Researcher: The target is the transcriptional regulatory protein TctD from Burkholderiales, or possibly one domain of it: MRILIAEDDQVLADGLLRSLRASGYAVDQVGSGSEADAALAAHEFDLLILDLGLPRMHGFEVLKKMRGRGSSVPVLILTAADSVEQRVKGLDLGADDYMAKPFSLQELEARVRALTRRGLGTASNLLKHGPLTFDATGRVAYLNDQMVELSARELSLLEVLLQRAGRLVSKDQLVERLCEWGEEVSNNAIEVYIHRLRKKIEQGPVRIATVRGLGYCLEKIAS

The starting design is a 64-residue minibinder: GVEEELERAIERYEMVNVMFKSFFEMYKNGEVSREDMIDVQEWFIKAVRIIEEKFLELLERLRQ

Where does it sit?

Modeller: Its two helices lie against the target's helix running through Val11 to Ser23, with Asp9 nearby. The first binder helix also reaches the target's Lys101–Ser104 loop and the following helix, which carries Leu105, Gln106 and Glu109. All the structures and binding effects here are computed estimates that only experiments could confirm.

Researcher: The first round makes the binder swaps Glu25→Gln/Val48→Lys. What happens?

Modeller: Glu25 only grazes the target's Gln106, and Val48 has no lasting contact. The pair comes out behind in the prediction. The replacements touch no more than the originals did, and small shifts elsewhere offer no clear explanation.

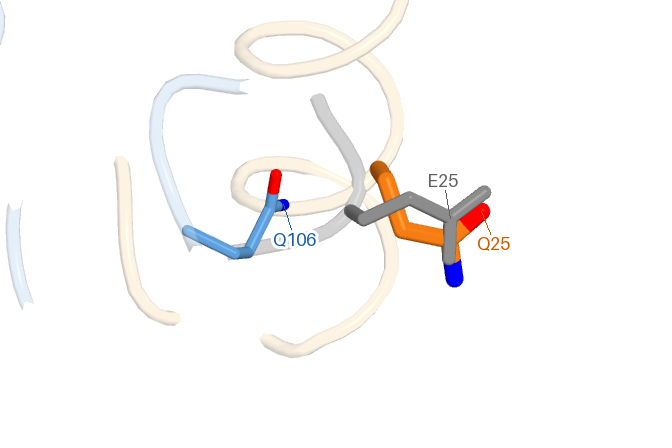
Glu25→Gln beside the target's Gln106, with the old side chain gray, the new one orange and target residues blue. Dashes in these pictures mark polar contacts in a single prediction; the discussion ignores those that don't recur across predictions.

Researcher: What about Ser22→Asn/Asp36→Asn?

Modeller: Ser22 nestles against the target's Ser104 and Leu105, hydrogen-bonding to the Leu105 backbone and, through its own backbone, to Gln106. Asp36 rests on the target's Ala22. This variant is far less likely to bind, by the model, and has no reliable placement. Asparagine may be too big for serine's niche, though either swap could contribute.

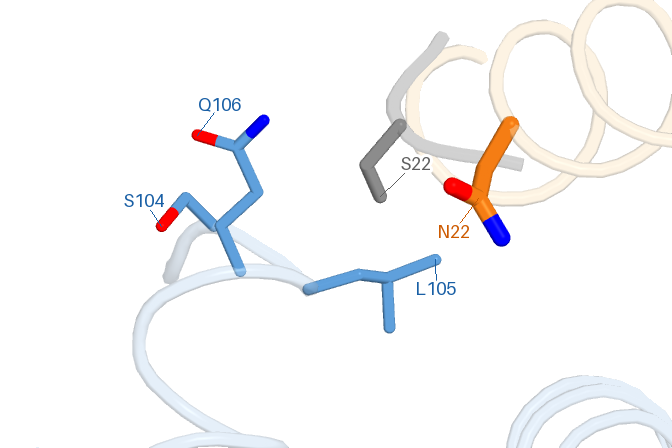
Ser22→Asn with the target's Ser104, Leu105 and Gln106.

Researcher: And Val18→Met/Val32→Leu?

Modeller: Val18 lies on the target's Pro102, Phe103 and Ser104, while Val32, in the binder's loop, meets the target's Ala22. In the prediction, the variant comes out behind. Met18 lets go of Pro102 and Leu32 loses steady contact, so compact valine may fit these spots better than longer hydrophobic chains.

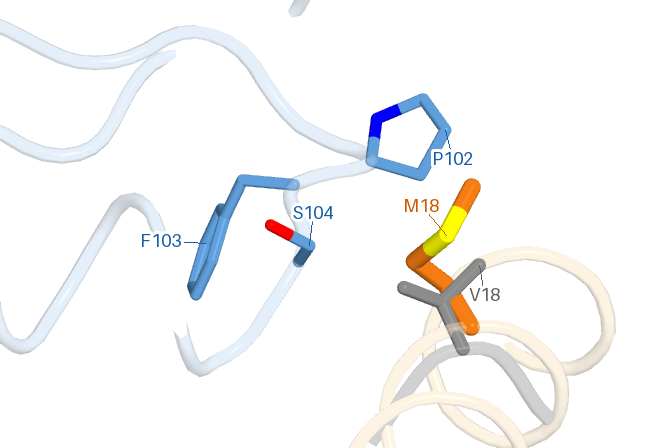
Val18→Met with the target's Pro102, Phe103 and Ser104.

Researcher: How does Glu25→Asn/Ile50→Thr fare?

Modeller: Glu25 is at the rim by the target's Gln106, and Ile50 leans on the target's Val11. By the model, binding becomes less likely. Both contacts persist, but threonine is smaller and more polar, and plausibly makes a poorer partner for valine.

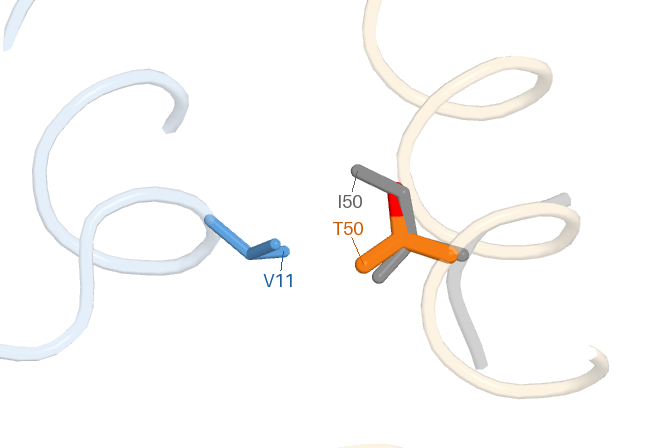
Ile50→Thr beside the target's Val11.

Researcher: What comes of Arg12→Phe/Ser22→Gln?

Modeller: Arg12 forms a salt bridge with the target's Asp9 and touches its Val11, and Ser22 holds the start of the target's Leu105 helix. The design comes out far behind in the prediction, with no trustworthy bound arrangement. Phenylalanine cannot pair with aspartate, and glutamine probably crowds serine's niche. Their effects cannot be separated.

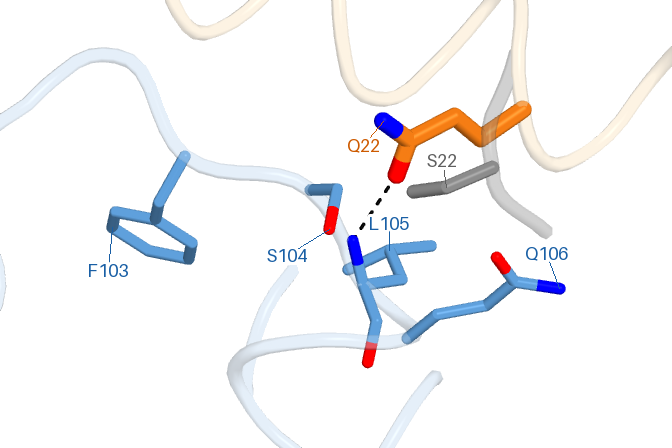
Ser22→Gln with the target's Phe103, Ser104, Leu105 and Gln106.

Researcher: Suppose the swaps are Val40→Ile/Ile50→Thr.

Modeller: Val40 just brushes the target's Arg18, and Ile50 covers the target's Val11. This design is less likely to bind, by the model. Ile40 finds no stable contact, while Thr50 still meets Val11. Threonine has now accompanied a setback with different partners, which suggests, without proving, that position 50 prefers a larger hydrophobic group.

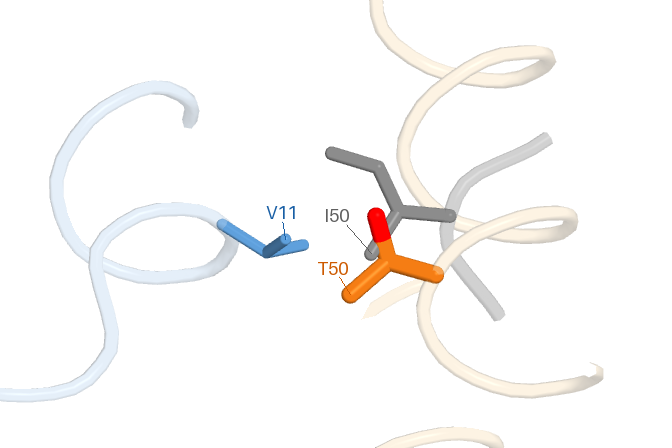
Ile50→Thr next to the target's Val11.

Researcher: What does Met15→Gln/Met26→Trp do?

Modeller: Met15 sits among the target's Leu12, Lys101, Pro102 and Phe103, and Met26 touches only the target's Leu105. The pair comes out ahead in the prediction and becomes the running best. Gln15 keeps that packing, apart from Lys101, and adds a hydrogen bond to the Phe103 backbone. Trp26 spreads across the target's Ser19, Ser23, Leu105 and Glu109. The new bond and the broad ring could each help, and both carry forward.

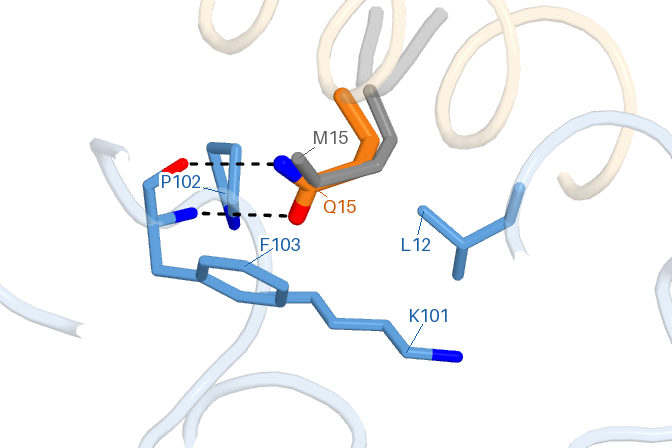
Met15→Gln with the target's Leu12, Lys101, Pro102 and Phe103.

Researcher: On that new background, what about Arg12→Asn/Trp26→Lys?

Modeller: Arg12 pairs with the target's Asp9, and Trp26 spans the two target helices. The prediction puts this variant behind the running best. Asn12 hardly reaches Asp9. Lys26 makes a salt bridge with the target's Glu109 but gives up the ring's packing. That bridge apparently cannot repay the combined losses.

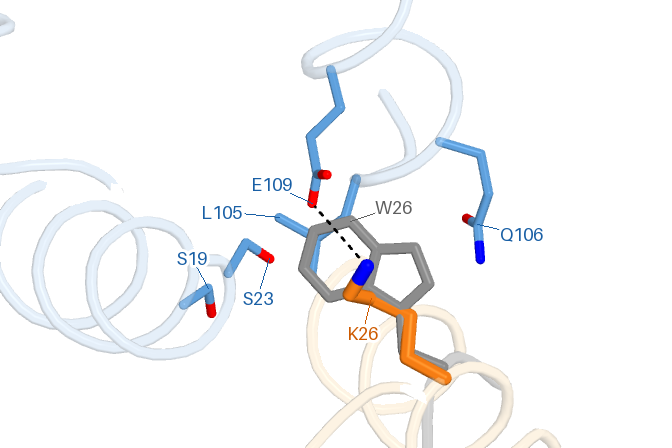
Trp26→Lys with the target's Ser19, Ser23, Leu105, Gln106 and Glu109.

Researcher: And Met19→Gly/Val32→Phe?

Modeller: Met19 fills the middle of the interface, against the target's Leu12, Gly15, Leu16 and Leu105. Val32 sits by the target's Ala22. Binding is far less likely, by the model, and the binder's position becomes uncertain. Glycine would leave a hydrophobic cavity and tends to destabilize helices, while phenylalanine may overcrowd the loop.

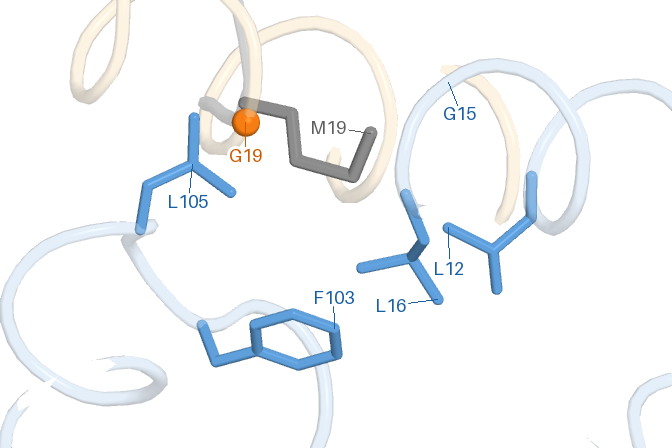
Met19→Gly, laid onto the earlier design's pose, with the target's Leu12, Gly15, Leu16, Phe103 and Leu105.

Researcher: Where does Arg12→Lys/Asp39→Trp land?

Modeller: Both original residues form salt bridges, Arg12 with the target's Asp9 and Asp39 with the target's Arg18. The result is about level in the prediction, so the running best stands. Lys12 preserves its bridge, and Trp39 lies against Arg18. Packing a ring on arginine may make up for the lost charge pair.

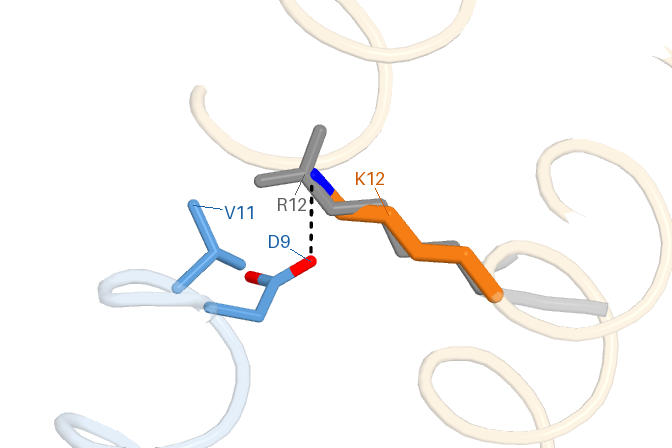
Arg12→Lys with the target's Asp9 and Val11.

Researcher: What about Arg12→Gln/Glu25→Val?

Modeller: Arg12 engages the target's Asp9 and Val11, while Glu25 skims the target's Gln106. The variant is about as likely to bind, by the model, and is not kept. Gln12 hydrogen-bonds to Asp9, and Val25 stays peripheral. Position 12 seems to manage without a charge if its polar side chain is long enough to reach Asp9.

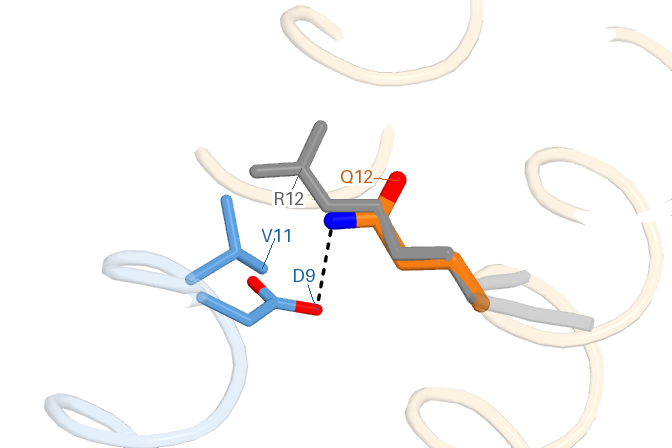
Arg12→Gln with the target's Asp9 and Val11.

Researcher: How about Val40→Met/Val48→Gln?

Modeller: Val40 makes only glancing contact with the target's Arg18 and Ser19, and Val48 stays off the target. This pair comes out ahead in the prediction, giving a new running best with both swaps. Met40 reaches the target's Gly15, where the absence of a side chain leaves room. Flexible methionine may reach where branched valine and isoleucine do not. Gln48 makes no steady contact, but it could help indirectly.

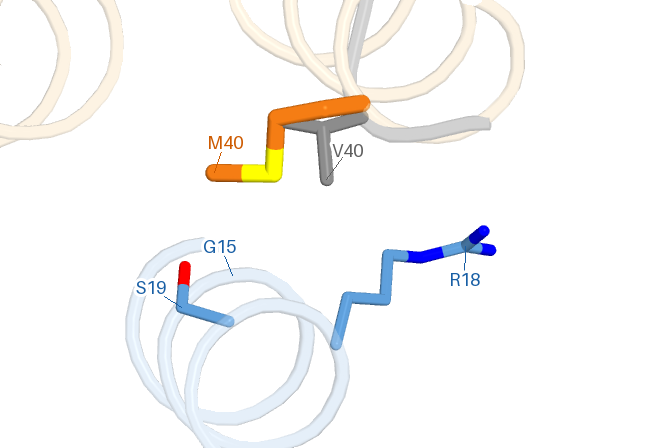
Val40→Met with the target's Gly15, Arg18 and Ser19.

Researcher: What follows from Glu31→Lys/Glu52→Arg?

Modeller: Neither glutamate has a lasting contact with the target. The prediction is essentially unchanged, and the running best stays. Arg52 remains unengaged, while Lys31, in the loop, gains a salt bridge with the target's Glu109. Exposed charge pairs often add little, perhaps because water already satisfies both partners.

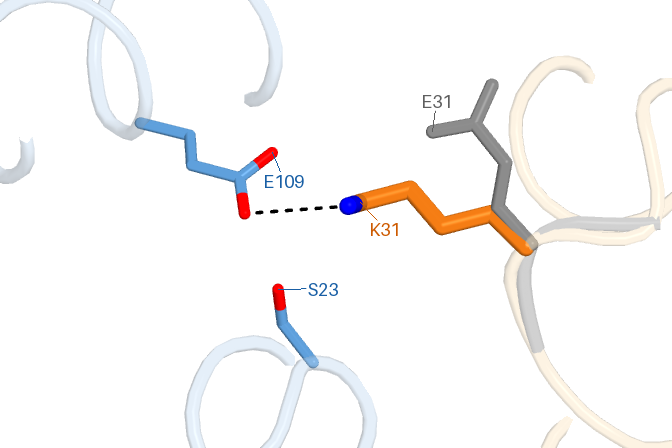
Glu31→Lys with the target's Ser23 and Glu109, the old binder laid onto the new pose.

Researcher: And Asp36→Asn/Gln41→His?

Modeller: Asp36 rests on the target's Ala22, and Gln41 has no steady partner. By the model, binding is about as likely as before, so neither swap is kept. Asn36 holds the same contact and His41 adds none. With Asn36 tolerated here, Ser22→Asn looks like the main cause of the large setback in round two.

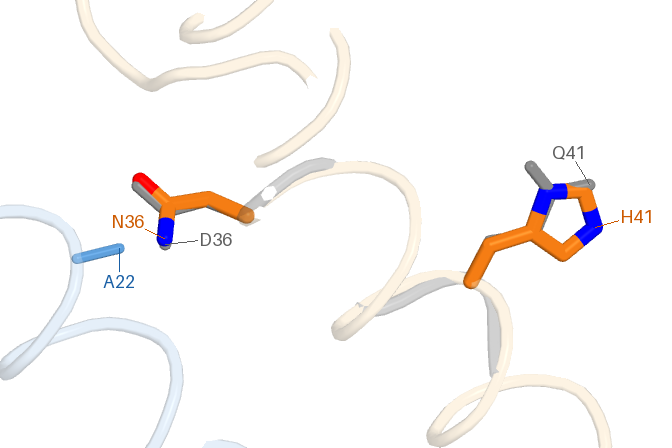
Asp36→Asn/Gln41→His with the target's Ala22.

Researcher: What happens with Met19→Tyr/Ile50→Phe?

Modeller: Met19 now contacts the target's Gly15, Leu16 and Leu105, and Ile50 its Val11. The variant comes out roughly even in the prediction and does not replace the running best. Tyr19 additionally reaches the target's Leu12 and Phe103, and Phe50 stays on Val11. However, the binder's Met40 leaves the target's Gly15, and its Trp43 loses a hydrogen bond to the Val11 backbone. The rings seem to fit, with gains offset by losses.

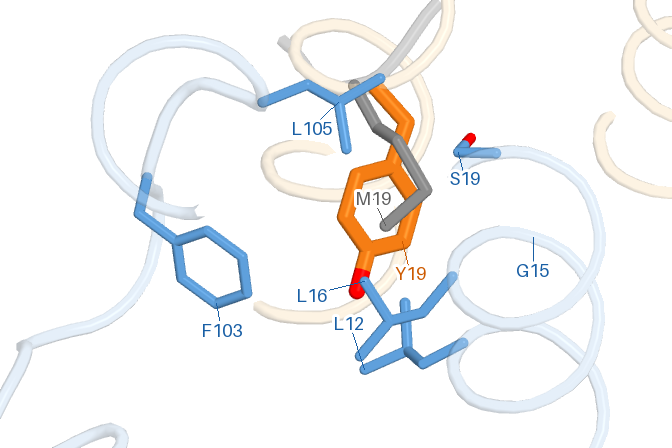
Met19→Tyr with the target's Leu12, Gly15, Leu16, Ser19, Phe103 and Leu105.

Researcher: And Asp36→Phe/Asp39→Asn?

Modeller: Asp36 touches the target's Ala22, and Asp39 pairs with its Arg18. The design is far less likely to bind, by the model. Phe36 still meets Ala22, but Asn39 scarcely touches Arg18, offering neither aspartate's charge nor tryptophan's broad face. The binder's Ser22 also loses its contact with the target's Ser104 and its hydrogen bond to Gln106. The bulky Phe36 may share the blame by shifting the binder.

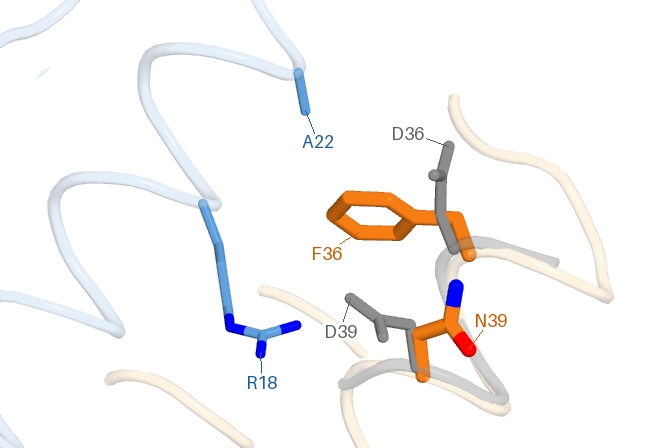
Asp36→Phe/Asp39→Asn with the target's Arg18 and Ala22, the old binder laid onto the new pose.

Researcher: Which design is best overall?

Modeller: The one from round twelve, carrying Met15→Gln/Met26→Trp/Val40→Met/Val48→Gln. It comes out far ahead of the start in the prediction, with a confidently modelled interface.

Its sequence is: GVEEELERAIERYEQVNVMFKSFFEWYKNGEVSREDMIDMQEWFIKAQRIIEEKFLELLERLRQ

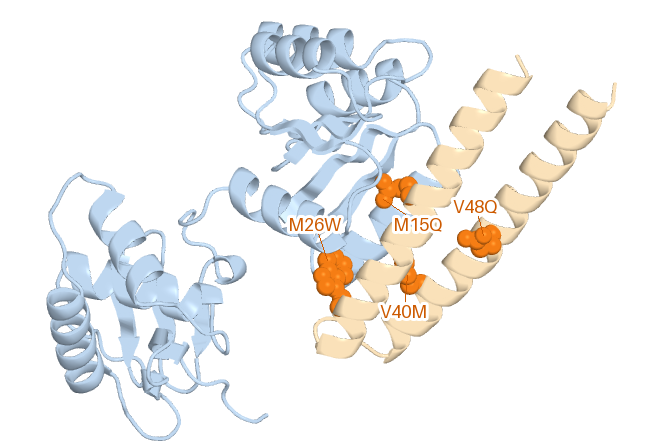
The final complex, with the target pale blue, the binder pale orange and side chains that differ from the start as orange spheres.

Researcher: So what does this target want from a binder?

Modeller: The swaps came in pairs, so individual preferences are inferences. The predictions favor a substantial, largely hydrophobic side chain at binder position 19, methionine or tyrosine, against the target's Leu16 and Leu105. Around it they favor Gln15 bonding to the target's Phe103 backbone, a small Ser22 bonding to its Leu105 backbone, Trp26 spanning its two helices and Met40 over its Gly15. The binder's Phe23 and Trp43 also pack broadly, but were never varied.

At the edges, the predictions favor a long polar residue at binder position 12 for the target's Asp9, aspartate or tryptophan at 39 for its Arg18, and isoleucine or phenylalanine at 50 for its Val11. They argue against enlarging the binder's Ser22, Val18 or Val32, hollowing out position 19, putting threonine at 50, or combining a bulky residue at 36 with a lost charge at 39. Salt bridges to the target's Glu109 bring no evident predicted gain, and close packing appears to matter more there.